Biochemist: An exposed protein surface is already well served by water, so a binder has to replace every hydrogen bond it displaces or pay for the loss. That is the problem facing this nanobody on a pyocin knob domain-containing protein from Corynebacterium.

The target sequence is: MALRKIGGPVTELGSEDLNTITRTGVYVQPRNRDAKNAANYPISRAGLLEVHTLGVFTFQRYTAYESNGIFTRSYYNYRDVWEPWTRILTE

The starting nanobody is: QVQLQESGGGLVQAGDSLRLSCAASGRTDDIYGMGWFRQAPGKEREFVAGIFLGGGTTHYADFVKGRFTISRDNVKNTVYLQMNSLKPEDTAVYYCAASLYNLSLRRKGNYNYWGQGTQVTVSS

This is the structural model for those sequences.
């Protein structure tokens, strides 16, 4: 078994714009309606957001519930722009 | 769960205009974007124009060069492609497509639903 820190508490998302979620952590969006109405989601579905920030670089991965897809994107501070979401192909 | 029906194709002369329509029906609430693609005989289906429904942001293939405009009617779940200054090389079957994803509109693999296509023929 690896002896390392497991991530902190899961934070529940509401209507936040995903562009603003840049602190390393695990976040859950429990509601399809909120995923639909909030900005910069890859899909209008509830899911899990994983965020990893290293210096000027932020990585996001969104896993939509019920096998609706896995999506990734990144942000680089010097460009001040998020790259578009990319869907990870599983087949 | 989403059906797309194109209309407005036909035979026209070079320099003419056409307006294509794509009506979406079914479970349209989750559509993030819609796009137009075209396929000439012996060629791969290629991106023409796309629109994100939330903000109305539009994207165009380089060959469009301002001749085509994509737009939408929020009430009717319909998108349009206004095609001006048509050239013989615009001859193709034009397809409407819809995406459930907030991904690049330029990639055909990002679209979940496709219409049956409408023929546009431009004679010289």
């Amino acid at each position: 078994m690896a002896l390392r820190k497991i991530g902190g508490p899961v934070t529940e998302l509401g209507s936040e714009d995903l562009n603003t979620i840049t602190r390393t952590g695990v976040y859950v969006q429990p509601r399809n309606r909120d995923a639909k109405n909030a900005a910069n989601y890859p899909i209008s579905r509830a899911g899990l957001l994983e965020v990893h920030t290293l210096g000027v670089f932020t990585f996001q991965r969104y896993t939509a519930y019920e096998s609706n897809g896995i999506f990734t994107r990144s942000y680089y501070n010097y460009r001040d722009v998020w790259e578009p979401w990319t869907r990870i192909l599983t087949e | 769960q989403v059906q797309l029906q194109e209309s407005g194709g036909g035979l026209v002369q070079a320099g003419d205009s056409l307006r294509l329509s794509c009506a979406a029906s079914g479970r349209t609430d989750d559509i993030y974007g819609m796009g137009w693609f075209r396929q000439a005989p012996g060629k791969e289906r290629e991106f023409v124009a796309g629109i994100f429904l939330g903000g109305g942001t539009t994207h165009y293939a380089d060959f469009v060069k301002g001749r085509f405009t994509i737009s939408r009617d929020n009430v009717k779940n319909t998108v349009y492609l206004q095609m001006n200054s048509l050239k013989p090389e615009d001859t193709a079957v034009y397809y409407c497509a819809a995406s459930l994803y907030n991904l690049s509109l330029r990639r055909k693999g990002n679209y979940n639903y496709w219409g049956q296509g409408t023929q546009v023929t431009v004679s010289s």

Structural biologist: The structures are computed, not measured, as are the binding changes, which reflect how a model rates each variant's interface. Numbering runs sequentially along each chain, without an antibody scheme.

Biochemist: What does the first trial, Y32->R in the binder's CDR1, do?

Structural biologist: It is predicted to impair binding. Neither the starting tyrosine version nor the arginine version can be placed reliably on the target, so there are no contacts to explain why. The starting sequence stays.

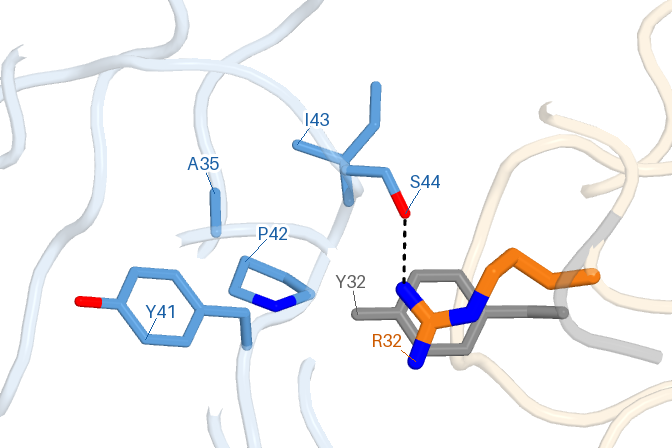
Y32->R near target A35, Y41, I43 and S44, with the old side chain gray, the new one orange and target residues blue. The close-ups each come from a single predicted structure, whose polar contacts are dashed; the description keeps to bonds found in a majority of the models.

Biochemist: And Y32->R together with N102->Q in CDR3?

Structural biologist: The modelled interface improves, making this the best design so far. A defined pose appears, with binder R32 hydrogen-bonding to target S44 and the backbone of A35, K36 and Y41. Binder Q102 hydrogen-bonds to target N40, pairs backbone to backbone with P42 and rests against W85. Only glutamine's extra methylene separates this from the first trial, so its reach probably matters.

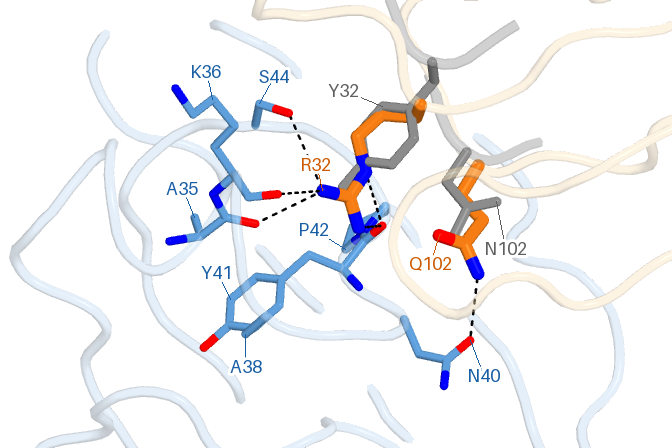
Y32->R and N102->Q beside target A35, K36, N40, Y41, P42 and S44.

Biochemist: Building on that, what about D29->E in CDR1, G54->Q in CDR2 and Q102->L?

Structural biologist: The predicted effect is strongly negative, and no reliable pose remains. Binder D29 and G54 only graze the target beforehand, whereas Q102 has a hydrogen bond to target N40 that a leucine side chain cannot make. That is a plausible cause, though the three mutations are not separated.

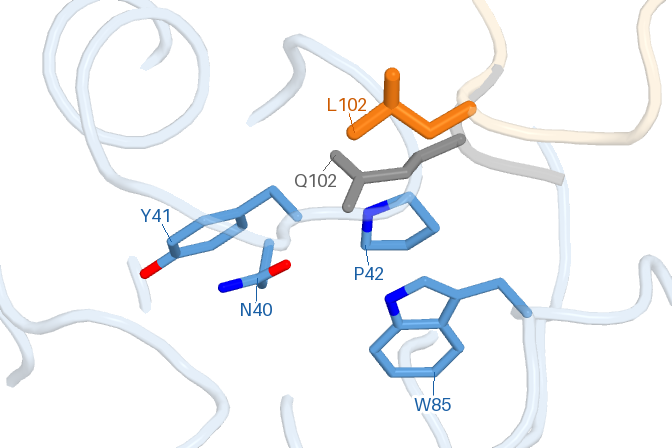
Q102->L with target N40, Y41, P42 and W85.

Biochemist: What does Q102->T do alone?

Structural biologist: That variant is predicted to bind far more weakly, again without a settled pose. Threonine is polar, but short and branched near the backbone. Like the original asparagine, it may be unable to reach target N40 while the main chain pairs with P42. Q102 stays.

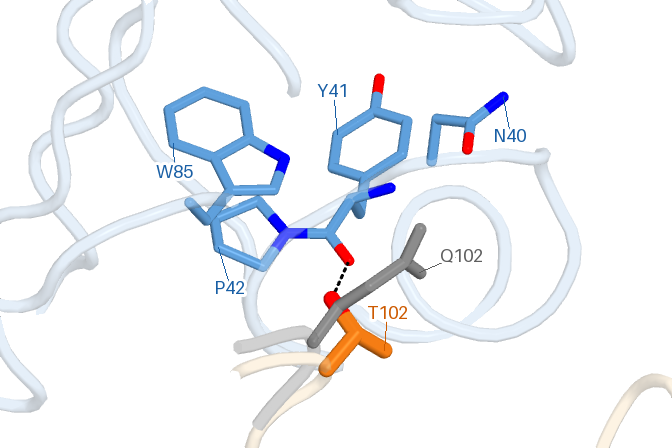
Q102->T beside target N40, Y41, P42 and W85.

Biochemist: How does L100->K in CDR3 fare?

Structural biologist: Predicted binding is essentially unchanged. Leucine and lysine both merely brush target P42 and I43, which suggests the position is peripheral enough to accept a charge. L100 is retained.

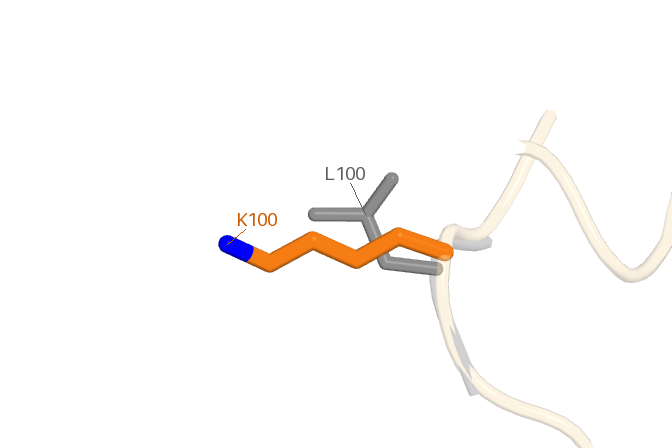
L100->K, with no target residue close enough to be drawn.

Biochemist: The next trial changes every CDR, with D30->E, G54->I and S104->N. What happens?

Structural biologist: Together they are predicted to improve binding, and all three are carried forward. Binder E30 keeps aspartate's salt bridge to target R45 and adds packing against S44. I54 lies against target A38 and A39, which glycine hardly reaches. N104 sits on target P84 just as serine does, while binder Q102 loses its contact with target W85. The added packing may explain the gain, but this trial cannot apportion it.

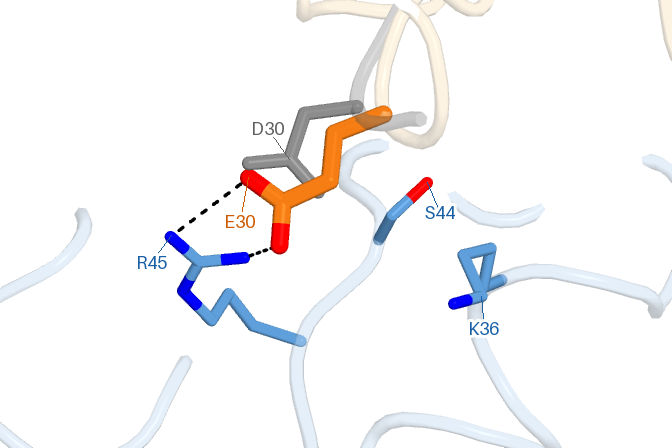
D30->E near target K36, S44 and R45.

Biochemist: What about adding a hydroxyl in CDR2, with F52->Y?

Structural biologist: The variant is predicted to bind more tightly and becomes the best design so far. Phenylalanine has no consistent target contact, and tyrosine only skims target P84, so the contacts do not really explain the gain.

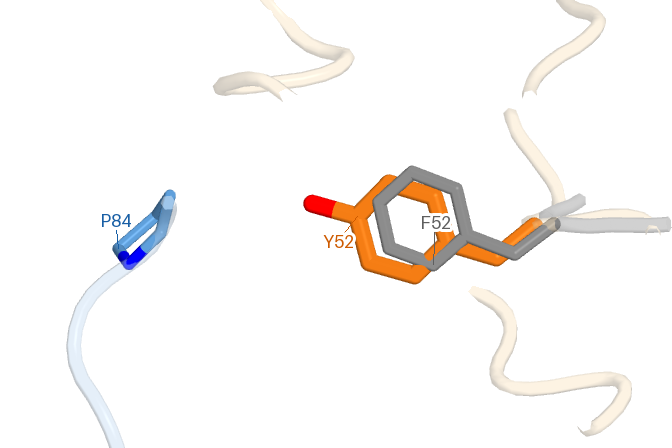
F52->Y and target P84.

Biochemist: And if I54->G restores the original glycine?

Structural biologist: The modelled interface deteriorates, so I54 stays. Isoleucine packs against target A39 at this stage, while glycine barely meets A39 and N40. Binder Q102 regains target W85, apparently without compensating. This single mutation supports a contribution from I54, probably through covering the alanine with a nonpolar side chain.

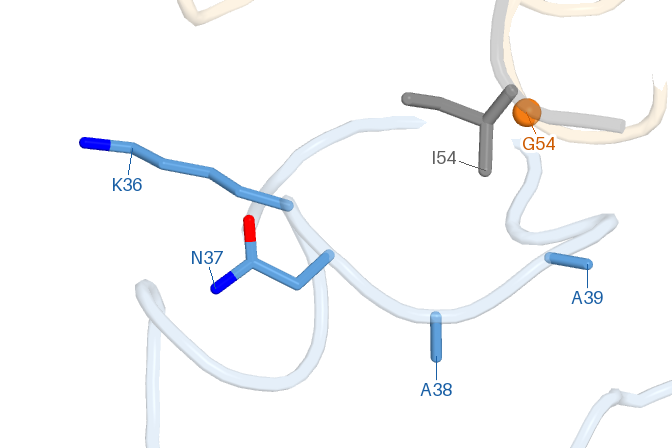
I54->G alongside target K36, N37, A38 and A39.

Biochemist: What comes of D29->W with R32->M?

Structural biologist: They are predicted to impair binding severely, leaving no dependable pose. In the best design so far, binder D29 forms a salt bridge with target K36, and R32 hydrogen-bonds to the target backbone at A35, K36, A38 and Y41. Tryptophan removes the negative charge, and methionine lacks the guanidinium group that can donate to several carbonyls at once. Either loss could matter.

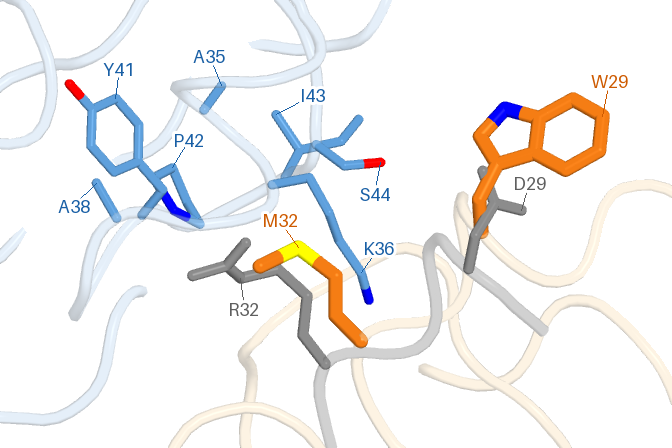
R32->M and D29->W with target A35, K36, A38, Y41 and S44.

Biochemist: Back in CDR3, what about L100->Y and Q102->M?

Structural biologist: The predicted effect is large and negative, and the binder's placement becomes uncertain. Methionine has roughly glutamine's length but no amide for target N40, suggesting that reach alone is insufficient. However, a bulky tyrosine replacing the lightly engaged L100 could also disturb the loop.

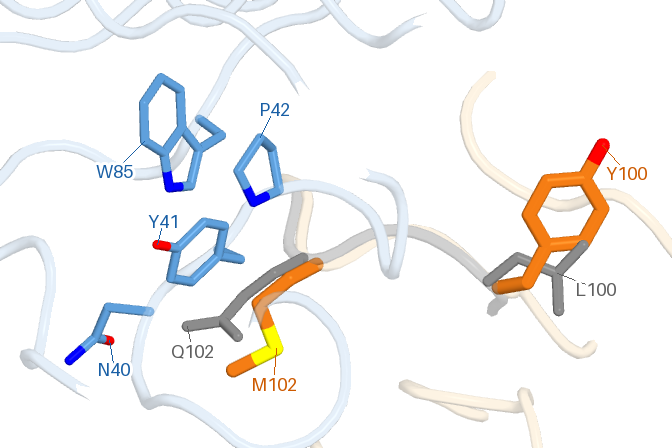
Q102->M and L100->Y near target N40, Y41, P42 and W85.

Biochemist: Suppose E30->D, R32->Y and Q102->N return three positions to their starting residues?

Structural biologist: That design is predicted to bind much more weakly. It has no clear pose, and both the arginine that engages the target backbone and the glutamine that reaches target N40 are gone. Binder Y52, I54 and N104 apparently cannot hold the site by themselves.

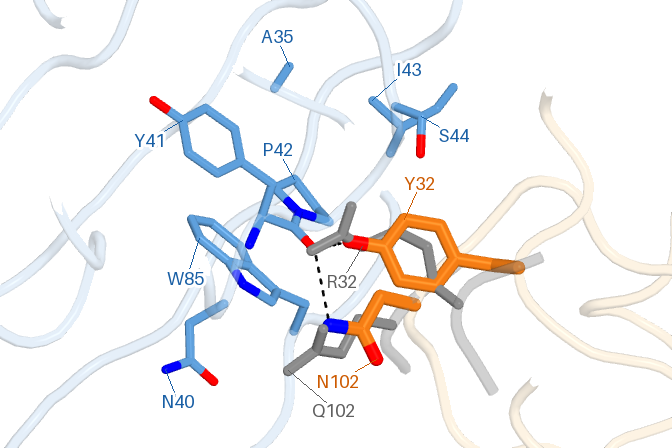
R32->Y and Q102->N beside target A35, N40, Y41, P42, S44 and W85.

Biochemist: And E30->D, R32->Y and I54->G, leaving Q102 in place?

Structural biologist: The modelled interface deteriorates sharply, with no trustworthy placement. The mutations remove R32's hydrogen-bonding group and I54's packing surface for target A39, and they shorten the acid facing target R45. Keeping Q102 does not offset that combination.

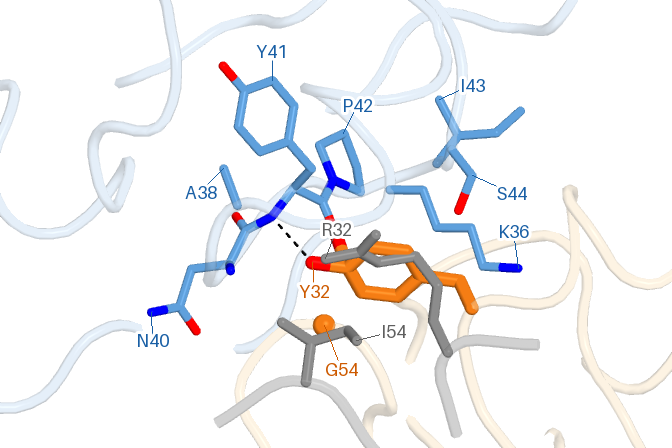
R32->Y and I54->G with target K36, A38, N40, Y41 and S44.

Biochemist: How about R32->L combined with L100->A and L103->P?

Structural biologist: These are predicted to impair binding greatly, and the pose is unresolved. Leucine cannot reproduce R32's side-chain hydrogen bonds. Binder L103 normally nestles against target F71, W85, T86 and R87, and proline both shrinks that surface and constrains the backbone. L100 has little contact to lose, but none of the three is isolated here.

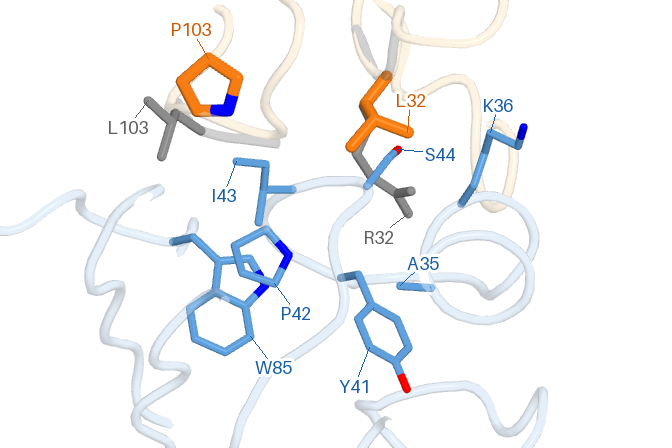
R32->L and L103->P, laid onto the earlier design's pose, near target A35, K36, Y41, S44 and W85.

Biochemist: What if only E30->D and R32->Y are made?

Structural biologist: Predicted binding is again far weaker, with no defined pose. Binder D30 already supports a pose and a salt bridge to target R45 in an earlier design, so I suspect R32->Y. A tyrosine hydroxyl is a poor substitute for arginine's spread of hydrogen-bond donors. Yet the first trial suggests that arginine helps only with a suitable partner, such as Q102.

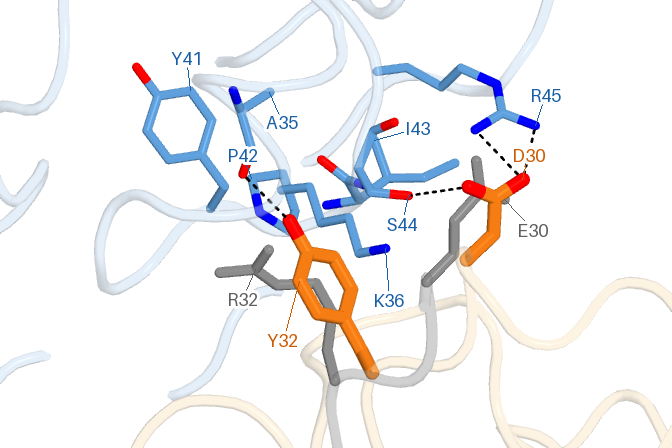
R32->Y and E30->D beside target A35, K36, Y41, S44 and R45.

Biochemist: Further along CDR3, what does G109->E do?

Structural biologist: The predicted effect is about neutral. Neither residue makes lasting contact with the target, so the new carboxylate probably just meets solvent. The best design so far keeps G109.

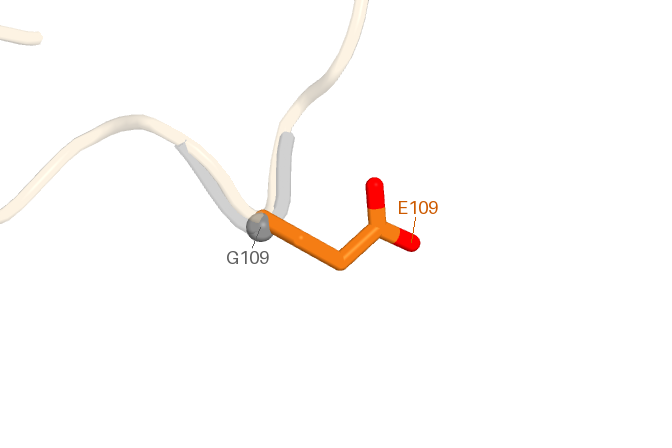
G109->E, with no target residue near enough to be shown.

Biochemist: What happens with E30->L and N104->M?

Structural biologist: The modelled interface deteriorates greatly, although a pose survives. Binder L30 loses the salt bridge to target R45 and only brushes that residue and S44, while M104 still rests on target P84. The lost charge pair is the likelier cause, though methionine may contribute.

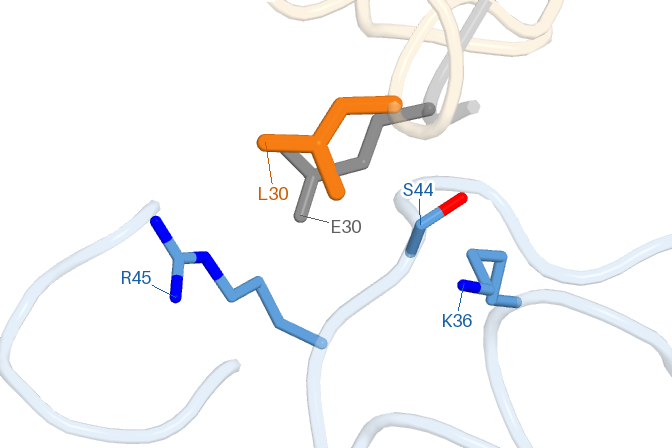
E30->L near target K36, S44 and R45.

Biochemist: And Y101->F, L103->Q and N104->D, all in CDR3?

Structural biologist: The predicted effect is strongly negative, and the binder can no longer be placed with confidence. Binder Y101 lies against target I43, F71 and R87 and hydrogen-bonds to R87, but phenylalanine lacks its hydroxyl. Q103 brings a polar amide to a partly aromatic patch, and D104 puts a charge where asparagine meets target P84. Any of these could be costly.

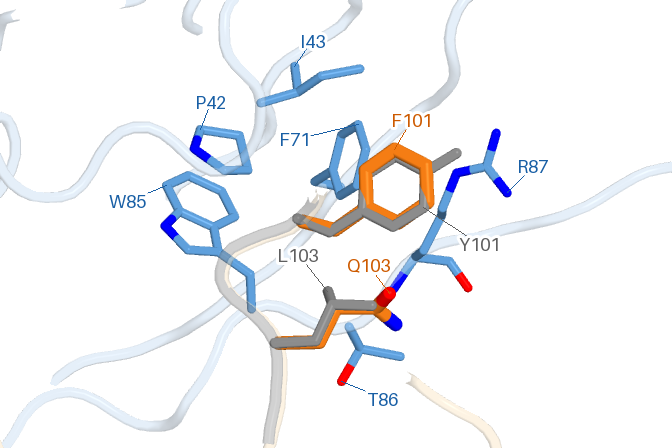
Y101->F and L103->Q with target I43, F71, W85, T86 and R87.

Biochemist: Which design is best overall?

Structural biologist: The one from the F52->Y trial, carrying D30->E, Y32->R, F52->Y, G54->I, N102->Q and S104->N. It is predicted to bind far more tightly than the start, with moderate confidence in the modelled interface.

Its sequence is: QVQLQESGGGLVQAGDSLRLSCAASGRTDEIRGMGWFRQAPGKEREFVAGIYLIGGTTHYADFVKGRFTISRDNVKNTVYLQMNSLKPEDTAVYYCAASLYQLNLRRKGNYNYWGQGTQVTVSS

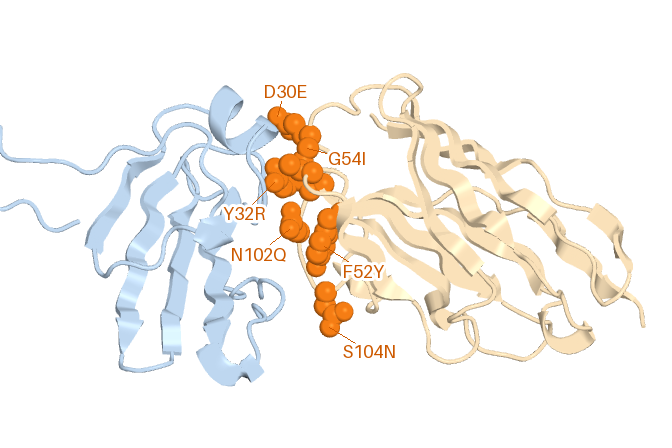
The final complex, with the target pale blue, the binder pale orange and side chains that differ from the start as orange spheres.

Biochemist: So what does this target want from a binder?

Structural biologist: The predictions favor long polar side chains that engage the target's stretch from A35 to S44. Binder R32 donates hydrogen bonds to its backbone, working together with Q102, which reaches target N40 and pairs with the P42 backbone. Beside them, acids at binder positions 29 and 30 meet target K36 and R45.

Packing completes the modelled site, with binder I54 on target A39, Y101 and L103 around target F71 and R87, and N104 on target P84, although those last three binder residues are never varied alone. Tyrosine is favored over phenylalanine at binder position 52 for unclear reasons, while positions 100 and 109 each tolerate the one charged residue tried.

The predictions argue against shortening Q102 or trimming I54 to glycine. They also disfavor every combination tried that removes R32, makes position 30 or 102 nonpolar, or replaces L103 with proline or glutamine.